# Mutating a minibinder against a Lactobacillus protein-disulfide isomerase

The binder covers a mixed surface of helices, loops and strand on a Lactobacillus protein-disulfide isomerase. This surface offers hydrophobic side chains, charged groups and exposed backbone to a 65-residue minibinder built from three helices. All structures and binding outcomes here are computed, and none comes from an experiment.

Target sequence: MEISIWMDYACPYCYVDFVRLQKVIQNLDLDKKIYLNIHAAQIDPGAPKTSANTTGQLLAIKDGLTKKEVLQRFETIKELGQNAGVDIKYQDTRNTNTMDAHRLVQWVLHGLKNQDKAVKLANLLFKTYFTENKELADHEVLIDRAYQVGIDKAKTKKMLDSDEYRDLVIEQEDILQDRNINSVPYMVIDGHAYTGIQDENVLKQAITHAFYTVN

Starting binder: MSEEEEAEEEQRKNDEAIAYQYRLLRKISGNGASKDEVRRELRFLNSIFLPEELAEYLERLIKKQ

Here is the predicted structure of the unmutated complex.
């Protein structure tokens, strides 16, 4: 069975949803029967490669938001992360471009044809952004994280220095636009669309229904 | 109502909430923003807010106009 997920490594609800999805698949003992088809989406394709400001600083000046509301949002997101077993310091992230992070994962998944390493790399990129608060447009960071999952540094550098997989990322994002999807994560499980972060029970029922209830 | 029927209803309510966000931000953005620009902004805002919270925020912005 294939599960498609559109996600961005700069989206905290994507991080929680991806962790929940992996936990549910593993708890059902279906990790060898489910193919996770990771699709790219950028929550801010116009973001710079480096940012002098944190996400917390950018939201503090946004019209119509109080300081209290901003702090409450970051605390709620941190609590969602803690309940999933991850440390999400969204206030301390820097809103920077994720195109090259997406290209890297797409290359591992489709170029190297290695789903296991693509999933491990996606988990590392989320942690790198949210827990370590590093910038995902930094090629040295991307090369190091790819190396940690067993991918050659020279091959990674060569791919990143090219324009490979840029058009694939755009194509995957165009699918969201064509479907009028306004948020990530966005999942398709057994032909059914799931928009936004999902509870583990919803994911479990969706996957169980796909395997055990319909001929 | 079965668990399956409750899940389908919840997803339908979520889909309606997301469609409502587009109409709200469209009102704020006016005719100058393309459809794609509005949807990209919503993707960013939905990384911060849950759907009901985003609707409340956008409604406040409309009232300020």
């Amino acid at each position: 069975m294939e599960i498609s997920i559109w996600m961005d490594y700069a989206c905290p609800y994507c991080y929680v949803d991806f962790v929940r999805l992996q936990k549910v698949i593993q708890n059902l003992d279906l990790d060898k029967k489910i193919y996770l088809n990771i699709h790219a989406a950028q929550i801010d394709p116009g973001a710079p490669k480096t940012s002098a400001n944190t996400t917390g600083q950018l939201l503090a000046i946004k019209d119509g938001l109080t300081k209290k509301e901003v702090l409450q949002r970051f605390e709620t997101i941190k609590e969602l992360g803690q309940n999933a077993g991850v440390d999400i310091k969204y206030q301390d992230t820097r809103n920077t471009n994720t195109m090259d992070a997406h290209r890297l994962v797409q290359w591992v998944l489709h170029g190297l044809k290695n789903q296991d390493k693509a999933v491990k790399l996606a988990n590392l990129l989320f942690k790198t952004y949210f827990t370590e608060n590093k910038e995902l447009a930094d090629h040295e960071v991307l090369i190091d994280r790819a190396y940690q999952v067993g991918i050659d540094k020279a091959k990674t550098k060569k791919m990143l220095d090219s324009d490979e997989y840029r058009d694939l990322v755009i194509e995957q994002e165009d699918i969201l636009q064509d479907r009028n999807i306004n948020s990530v994560p966005y999942m398709v499980i057994d032909g059914h669309a799931y928009t936004g972060i999902q509870d583990e029970n919803v994911l479990k029922q969706a996957i169980t229904h796909a395997f055990y209830t319909v001929n | 109502m079965s668990e399956e029927e409750e899940a389908e209803e919840e997803q339908r309510k979520n889909d309606e909430a997301i469609a409502y966000q587009y109409r709200l931000l469209r009102k704020i953005s006016g005719n100058g923003a393309s459809k794609d620009e509005v949807r990209r902004e919503l993707r960013f805002l939905n990384s911060i807010f849950l759907p009901e919270e985003l609707a409340e925020y956008l409604e406040r912005l409309i009232k300020k106009q």

Each trial is made from, and compared with, the best design so far. Mutations are always in the binder, and target residues are identified as such.

## Trial 1: N46H

N46H is predicted to bind worse. In helix 2, the asparagine hydrogen-bonds to the backbone of target N182 and rests against target S183. Histidine keeps only the packing, and binder I18 and R43 also lose their backbone hydrogen bonds to N182. A looser hold on this loop may explain the loss.

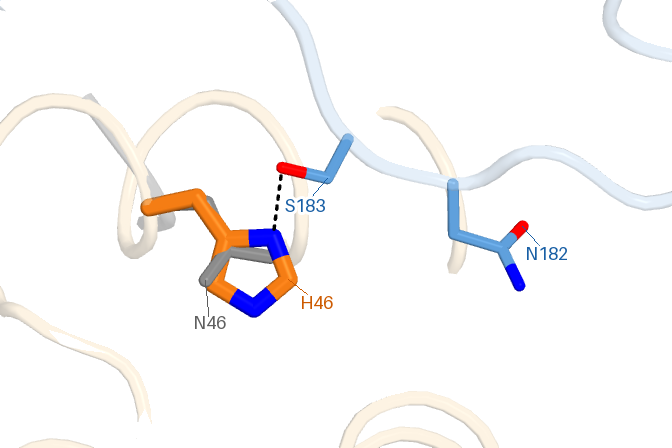
N46H beside target N182 and S183, with the old side chain gray, the new one orange and target residues blue. Throughout, dashed lines are the polar contacts of just the one model drawn; some don't hold up in repeat predictions, and the text doesn't count them.

## Trial 2: Y57L

Y57L gives a large predicted loss. The helix 3 tyrosine lies against target G64 and L65 and hydrogen-bonds to the backbone of target D63. Leucine is shorter and has no hydroxyl, which probably matters, although the variant has no reliable placement to inspect.

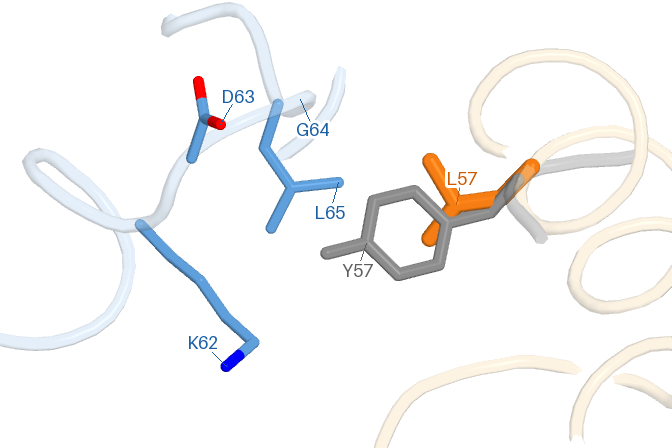
Y57L with target K62, D63, G64 and L65.

## Trial 3: F44Y + L50F + K64F

F44Y + L50F + K64F is strongly disfavored by the calculation. Originally, F44 touches target I43, L50 meets target Y13, and K64 forms a salt bridge with target D63. The mutations add bulk and remove a charge, but the new complex is too uncertain to show which is responsible.

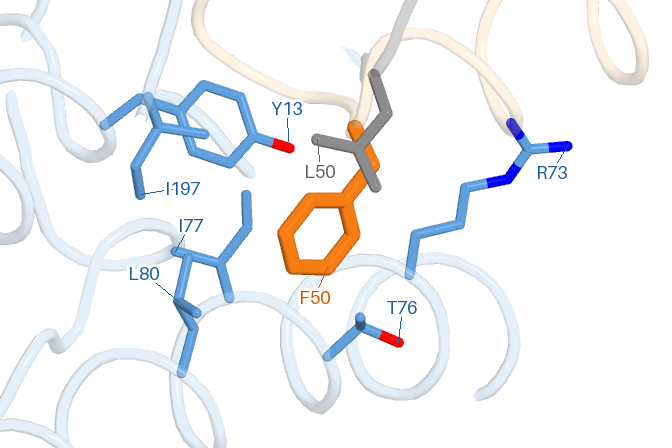
L50F with target Y13, R73, T76, I77, L80 and I197.

## Trial 4: R43I

R43I outperforms the start in silico. The helix 2 arginine packs against target N182, and their backbones hydrogen-bond. Isoleucine preserves this and also reaches the target's own I43, so a branched hydrophobic side chain seems to suit the spot. Elsewhere, binder A7 and Q11 settle against target V202 and Y194, while binder R39 gives up hydrogen bonds to target N180 and N182. R43I is carried forward.

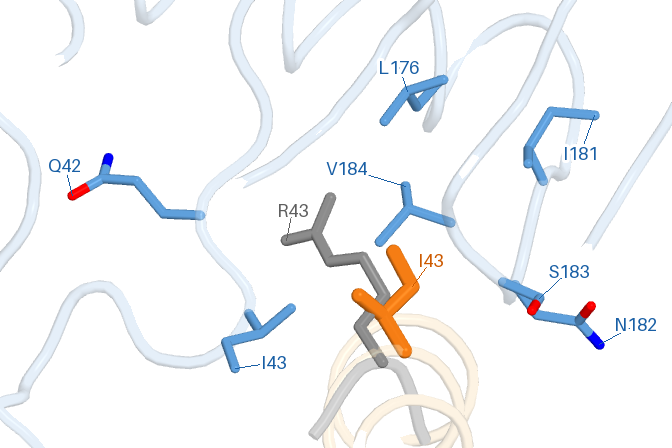
R43I among target Q42, I43, L176 and I181 to V184.

## Trial 5: N14I + L42N + Y57T

N14I + L42N + Y57T is predicted to bind far worse. Isoleucine cannot make N14's side-chain hydrogen bond to the backbone of target T195, asparagine replaces a leucine lying against target N182, and threonine lacks Y57's reach. No dependable binding geometry emerges. Losing Y57 could be enough, given trial 2, but it is not isolated here.

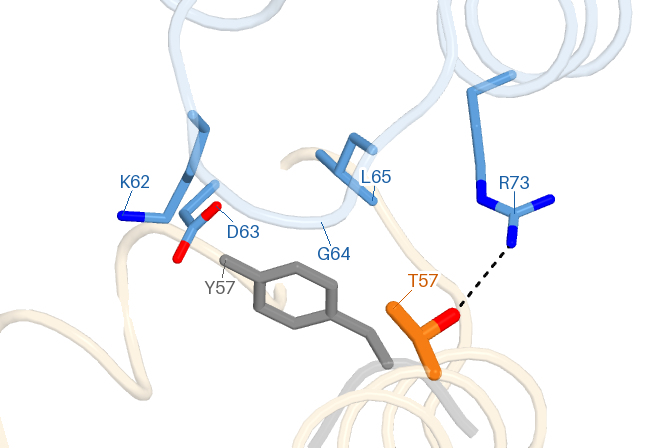
Y57T with target K62 to L65 and R73.

## Trial 6: N14R

N14R leaves predicted binding about unchanged. The longer helix 1 side chain hydrogen-bonds to the backbone of target I197 instead of T195, while binder Q11 takes over at T195. This looks like an even exchange, and the mutation is not kept.

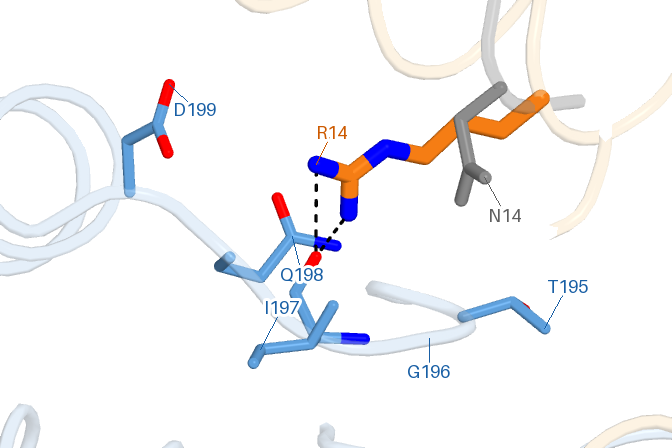
N14R beside target T195 to D199.

## Trial 7: I18L + I43E + E53Y

I18L + I43E + E53Y underperforms badly in silico. It reshapes the residue touching target T195, puts a charge where isoleucine meets target I43, and removes the acid paired with target R73. Either change in charge could be costly, but the model cannot place this variant with confidence.

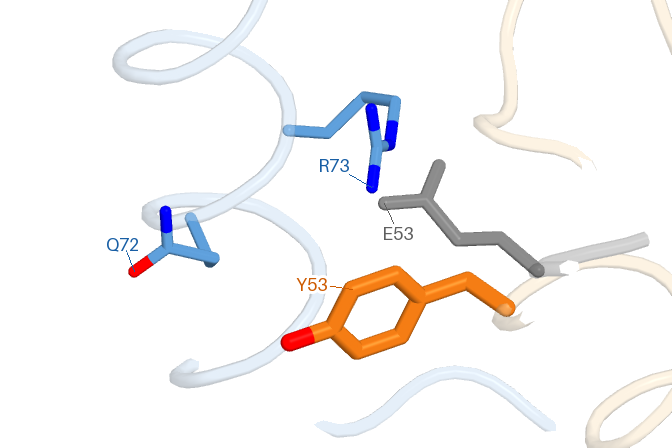
E53Y near target Q72 and R73, with the variant laid onto the earlier design's pose.

## Trial 8: N46H

N46H, now alongside R43I, is neutral in the calculation and is not kept. This time histidine retains asparagine's hydrogen bond to the backbone of target N182 and adds one to target S183, though binder A7 slips off target V202. The contrast with trial 1 suggests that histidine's fit depends on its neighbors.

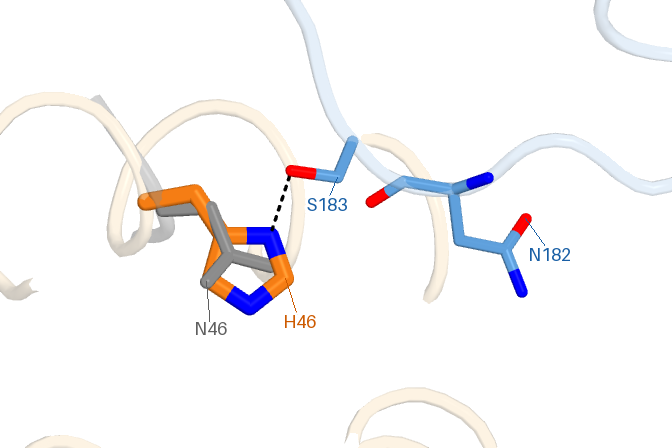
N46H with target N182 and S183.

## Trial 9: K64Q

K64Q makes no appreciable difference to predicted binding. Near the end of helix 3, glutamine gives up lysine's salt bridge to target D63 and finds no lasting partner. The ion pair appears dispensable, perhaps because water competes for it. The lysine stays.

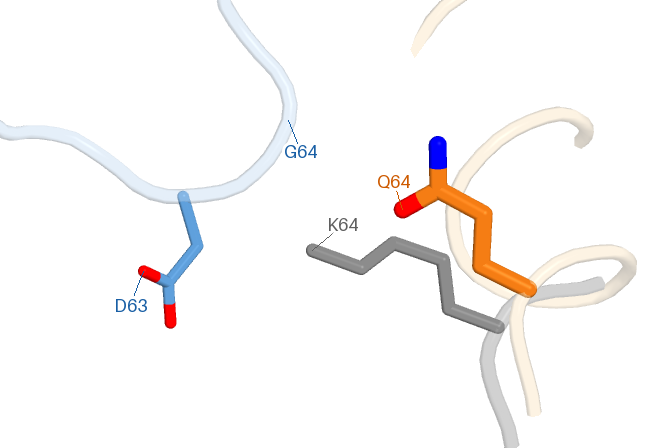
K64Q near target D63 and G64.

## Trial 10: E3L + E53I

E3L + E53I brings a large predicted loss. E3 has no persistent contact, and leucine only grazes target H209. In helix 3, isoleucine still lies against target R73 but cannot form E53's salt bridge. That lost pairing is the likelier cause, though the mutations are not tested separately.

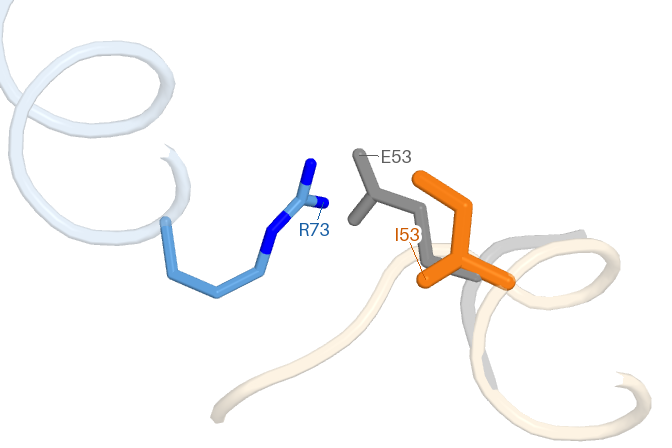
E53I beside target R73.

## Trial 11: N14R + F44Y + N46H

N14R + F44Y + N46H is favored by the calculation. Where N14 bonds to the backbone of target T195, arginine bonds to both T195 and I197 and lies along G196. F44 packs against target D44, whereas tyrosine only brushes target I43, D44, L59 and N95. Histidine keeps the backbone bond to target N182 and adds a hydrogen bond to S183.

N14R and N46H are each neutral alone on this background, so the gain may come from F44Y or from the combination. All three are carried forward.

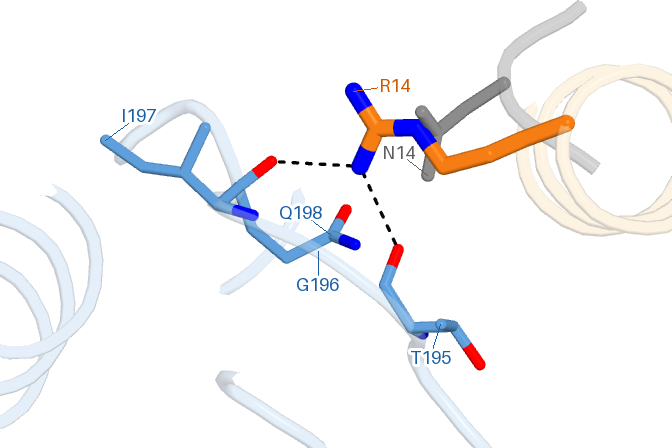
N14R along target T195 to Q198.

## Trial 12: A7I + F49W

A7I + F49W is predicted to bind better. In helix 1, isoleucine reaches target V202 and Q205, where alanine has no stable contact. In the loop after helix 2, tryptophan keeps phenylalanine's contact with target L65 and extends to R73, and neighboring binder I48 gains contacts with target R73 and Y90. Both larger side chains plausibly bury more surface, but their contributions cannot be separated. Both are kept.

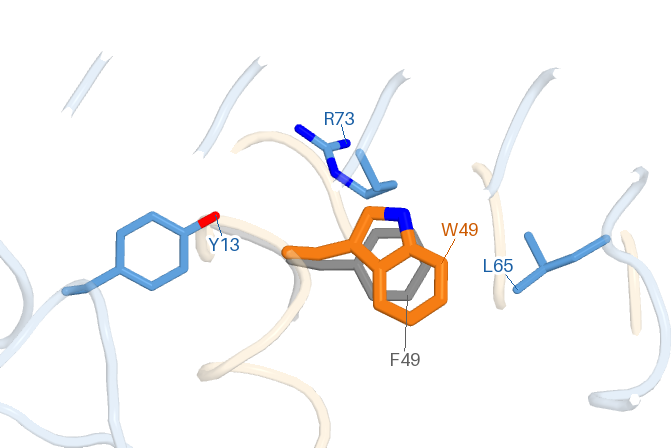
F49W with target Y13, L65 and R73.

## Trial 13: E3P + E6K

E3P + E6K performs about as well in silico as the best design so far. Proline weakens E3's packing against target Q205, and position 6 has no regular partner with either charge. These helix 1 positions seem tolerant, and neither mutation is adopted.

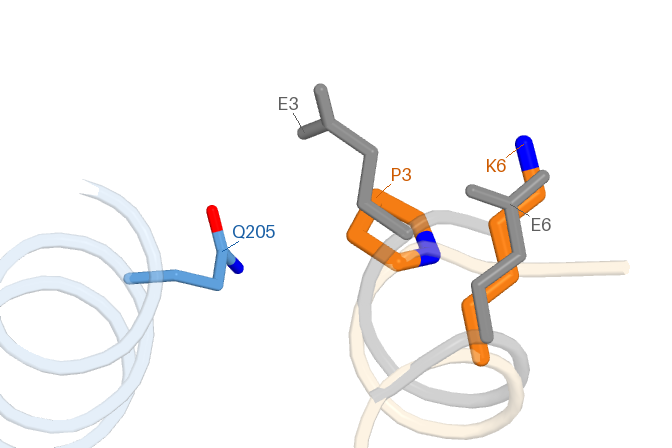
E3P + E6K near target Q205.

## Trial 14: Y57L

Y57L underperforms the best design so far in silico. Leucine still touches target L65, but tyrosine's packing on target K62 and G64 and its hydrogen bond to the D63 backbone disappear. Binder L61 also leaves D63. The penalty is milder than in trial 2, yet again suggests that hydrophobicity alone cannot replace the ring and hydroxyl.

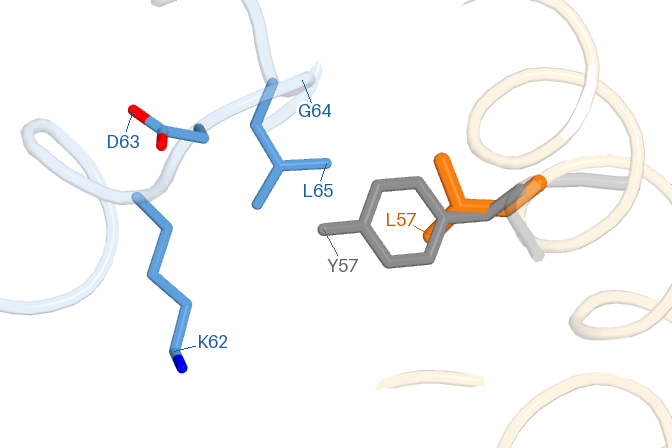
Y57L beside target K62 to L65.

## Trial 15: Y20V + Q21L

Y20V + Q21L is predicted to bind much worse. Neither original helix 1 residue holds a consistent target contact, and the variant has no trustworthy docked position. Contacts do not explain this result, though an effect on the binder's own fold is possible.

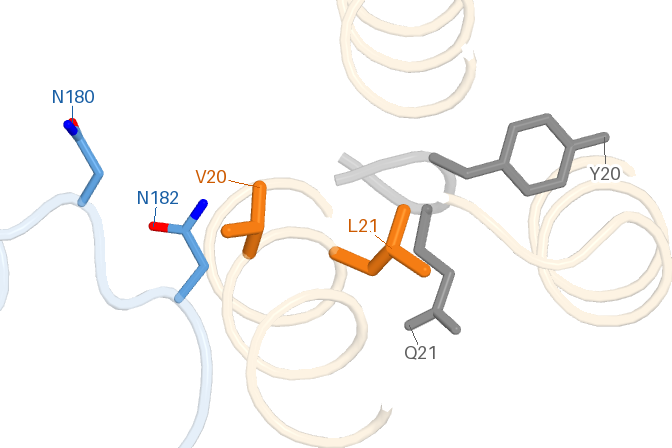
Y20V + Q21L near target N180 and N182, with the variant laid onto the earlier design's pose.

## Trial 16: K63A

K63A yields neither a predicted gain nor a loss. Neither lysine nor alanine engages the target from this helix 3 position, which fits the outcome. The mutation is not kept.

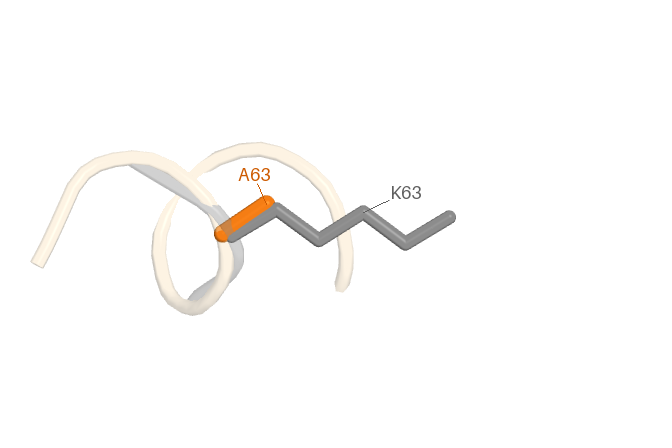
K63A, with no target residue close enough to be drawn.

## Trial 17: S47A

S47A leaves predicted binding essentially level. In helix 2, serine's side-chain hydrogen bond to target Y90 gives way to one from the binder's backbone, and alanine nestles against target C11 and I43. Binder Y44 and I48 lose some contacts, possibly offsetting the new packing. Serine is retained.

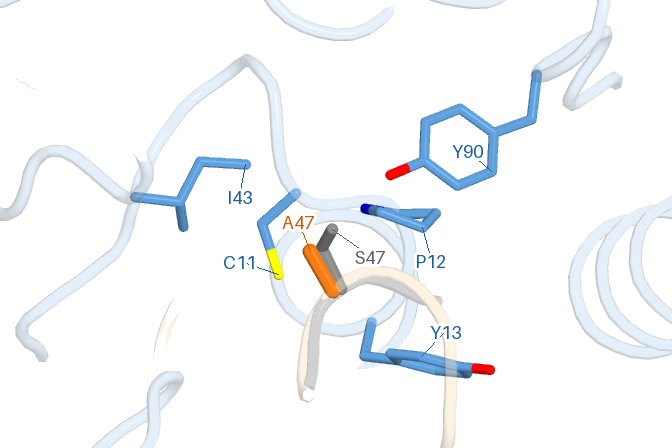
S47A among target C11, P12, Y13, I43 and Y90.

## Trial 18: E6K + Q21L + E52K

E6K + Q21L + E52K is heavily disfavored by the calculation. None of the original residues has a sustained target contact, and the new complex is unresolved, so contacts offer no explanation. E6K is tolerated in trial 13, while Q21L also appears in the large loss of trial 15. That casts suspicion on Q21L without clearing E52K.

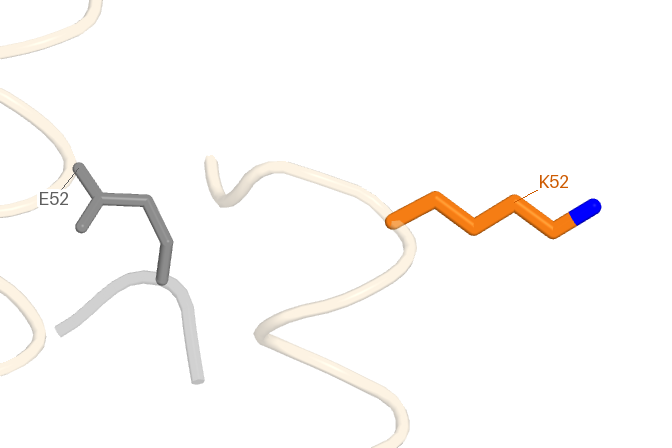
E52K, with the variant laid onto the earlier design's pose and no target residue close enough to be drawn.

## The resulting design

The best design overall comes from trial 12 and carries A7I + N14R + R43I + F44Y + N46H + F49W. It is predicted to bind far better than the start, with a confidently modelled interface.

Final binder: MSEEEEIEEEQRKRDEAIAYQYRLLRKISGNGASKDEVRRELIYLHSIWLPEELAEYLERLIKKQ

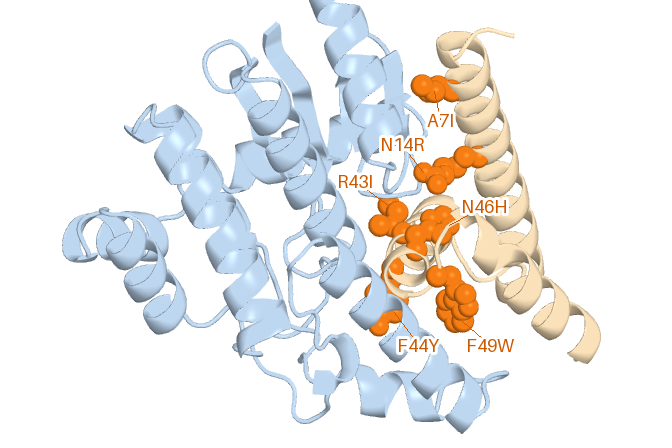
The final complex, with the target pale blue, the binder pale orange and side chains that differ from the start as orange spheres.

## What this target wants from a binder

The predictions favor hydrophobic packing combined with hydrogen bonds to exposed target backbone. The clearest preferences are isoleucine at binder position 43, against target I43 and N182, and tyrosine at 57, along the target's K62 to L65 loop.

Other choices are supported only in combination: isoleucine at 7 against target V202, tryptophan at 49 against target L65 and R73, arginine at 14 for the backbone of target T195 and I197, tyrosine at 44 beside target I43, and histidine at 46 for target N182 and S183. Binder I48 and L50 supply further hydrophobic packing, while E53 and R60 pair with target R73 and E69, though none is tested alone. Position 47 accepts serine or alanine, and positions 3, 6, 63 and 64 tolerate some change.

The predictions argue against shortening Y57 and, less firmly, against removing the acid at 53, placing an acid at 43 or introducing Q21L. They also suggest that a residue without a target contact is not automatically safe to mutate.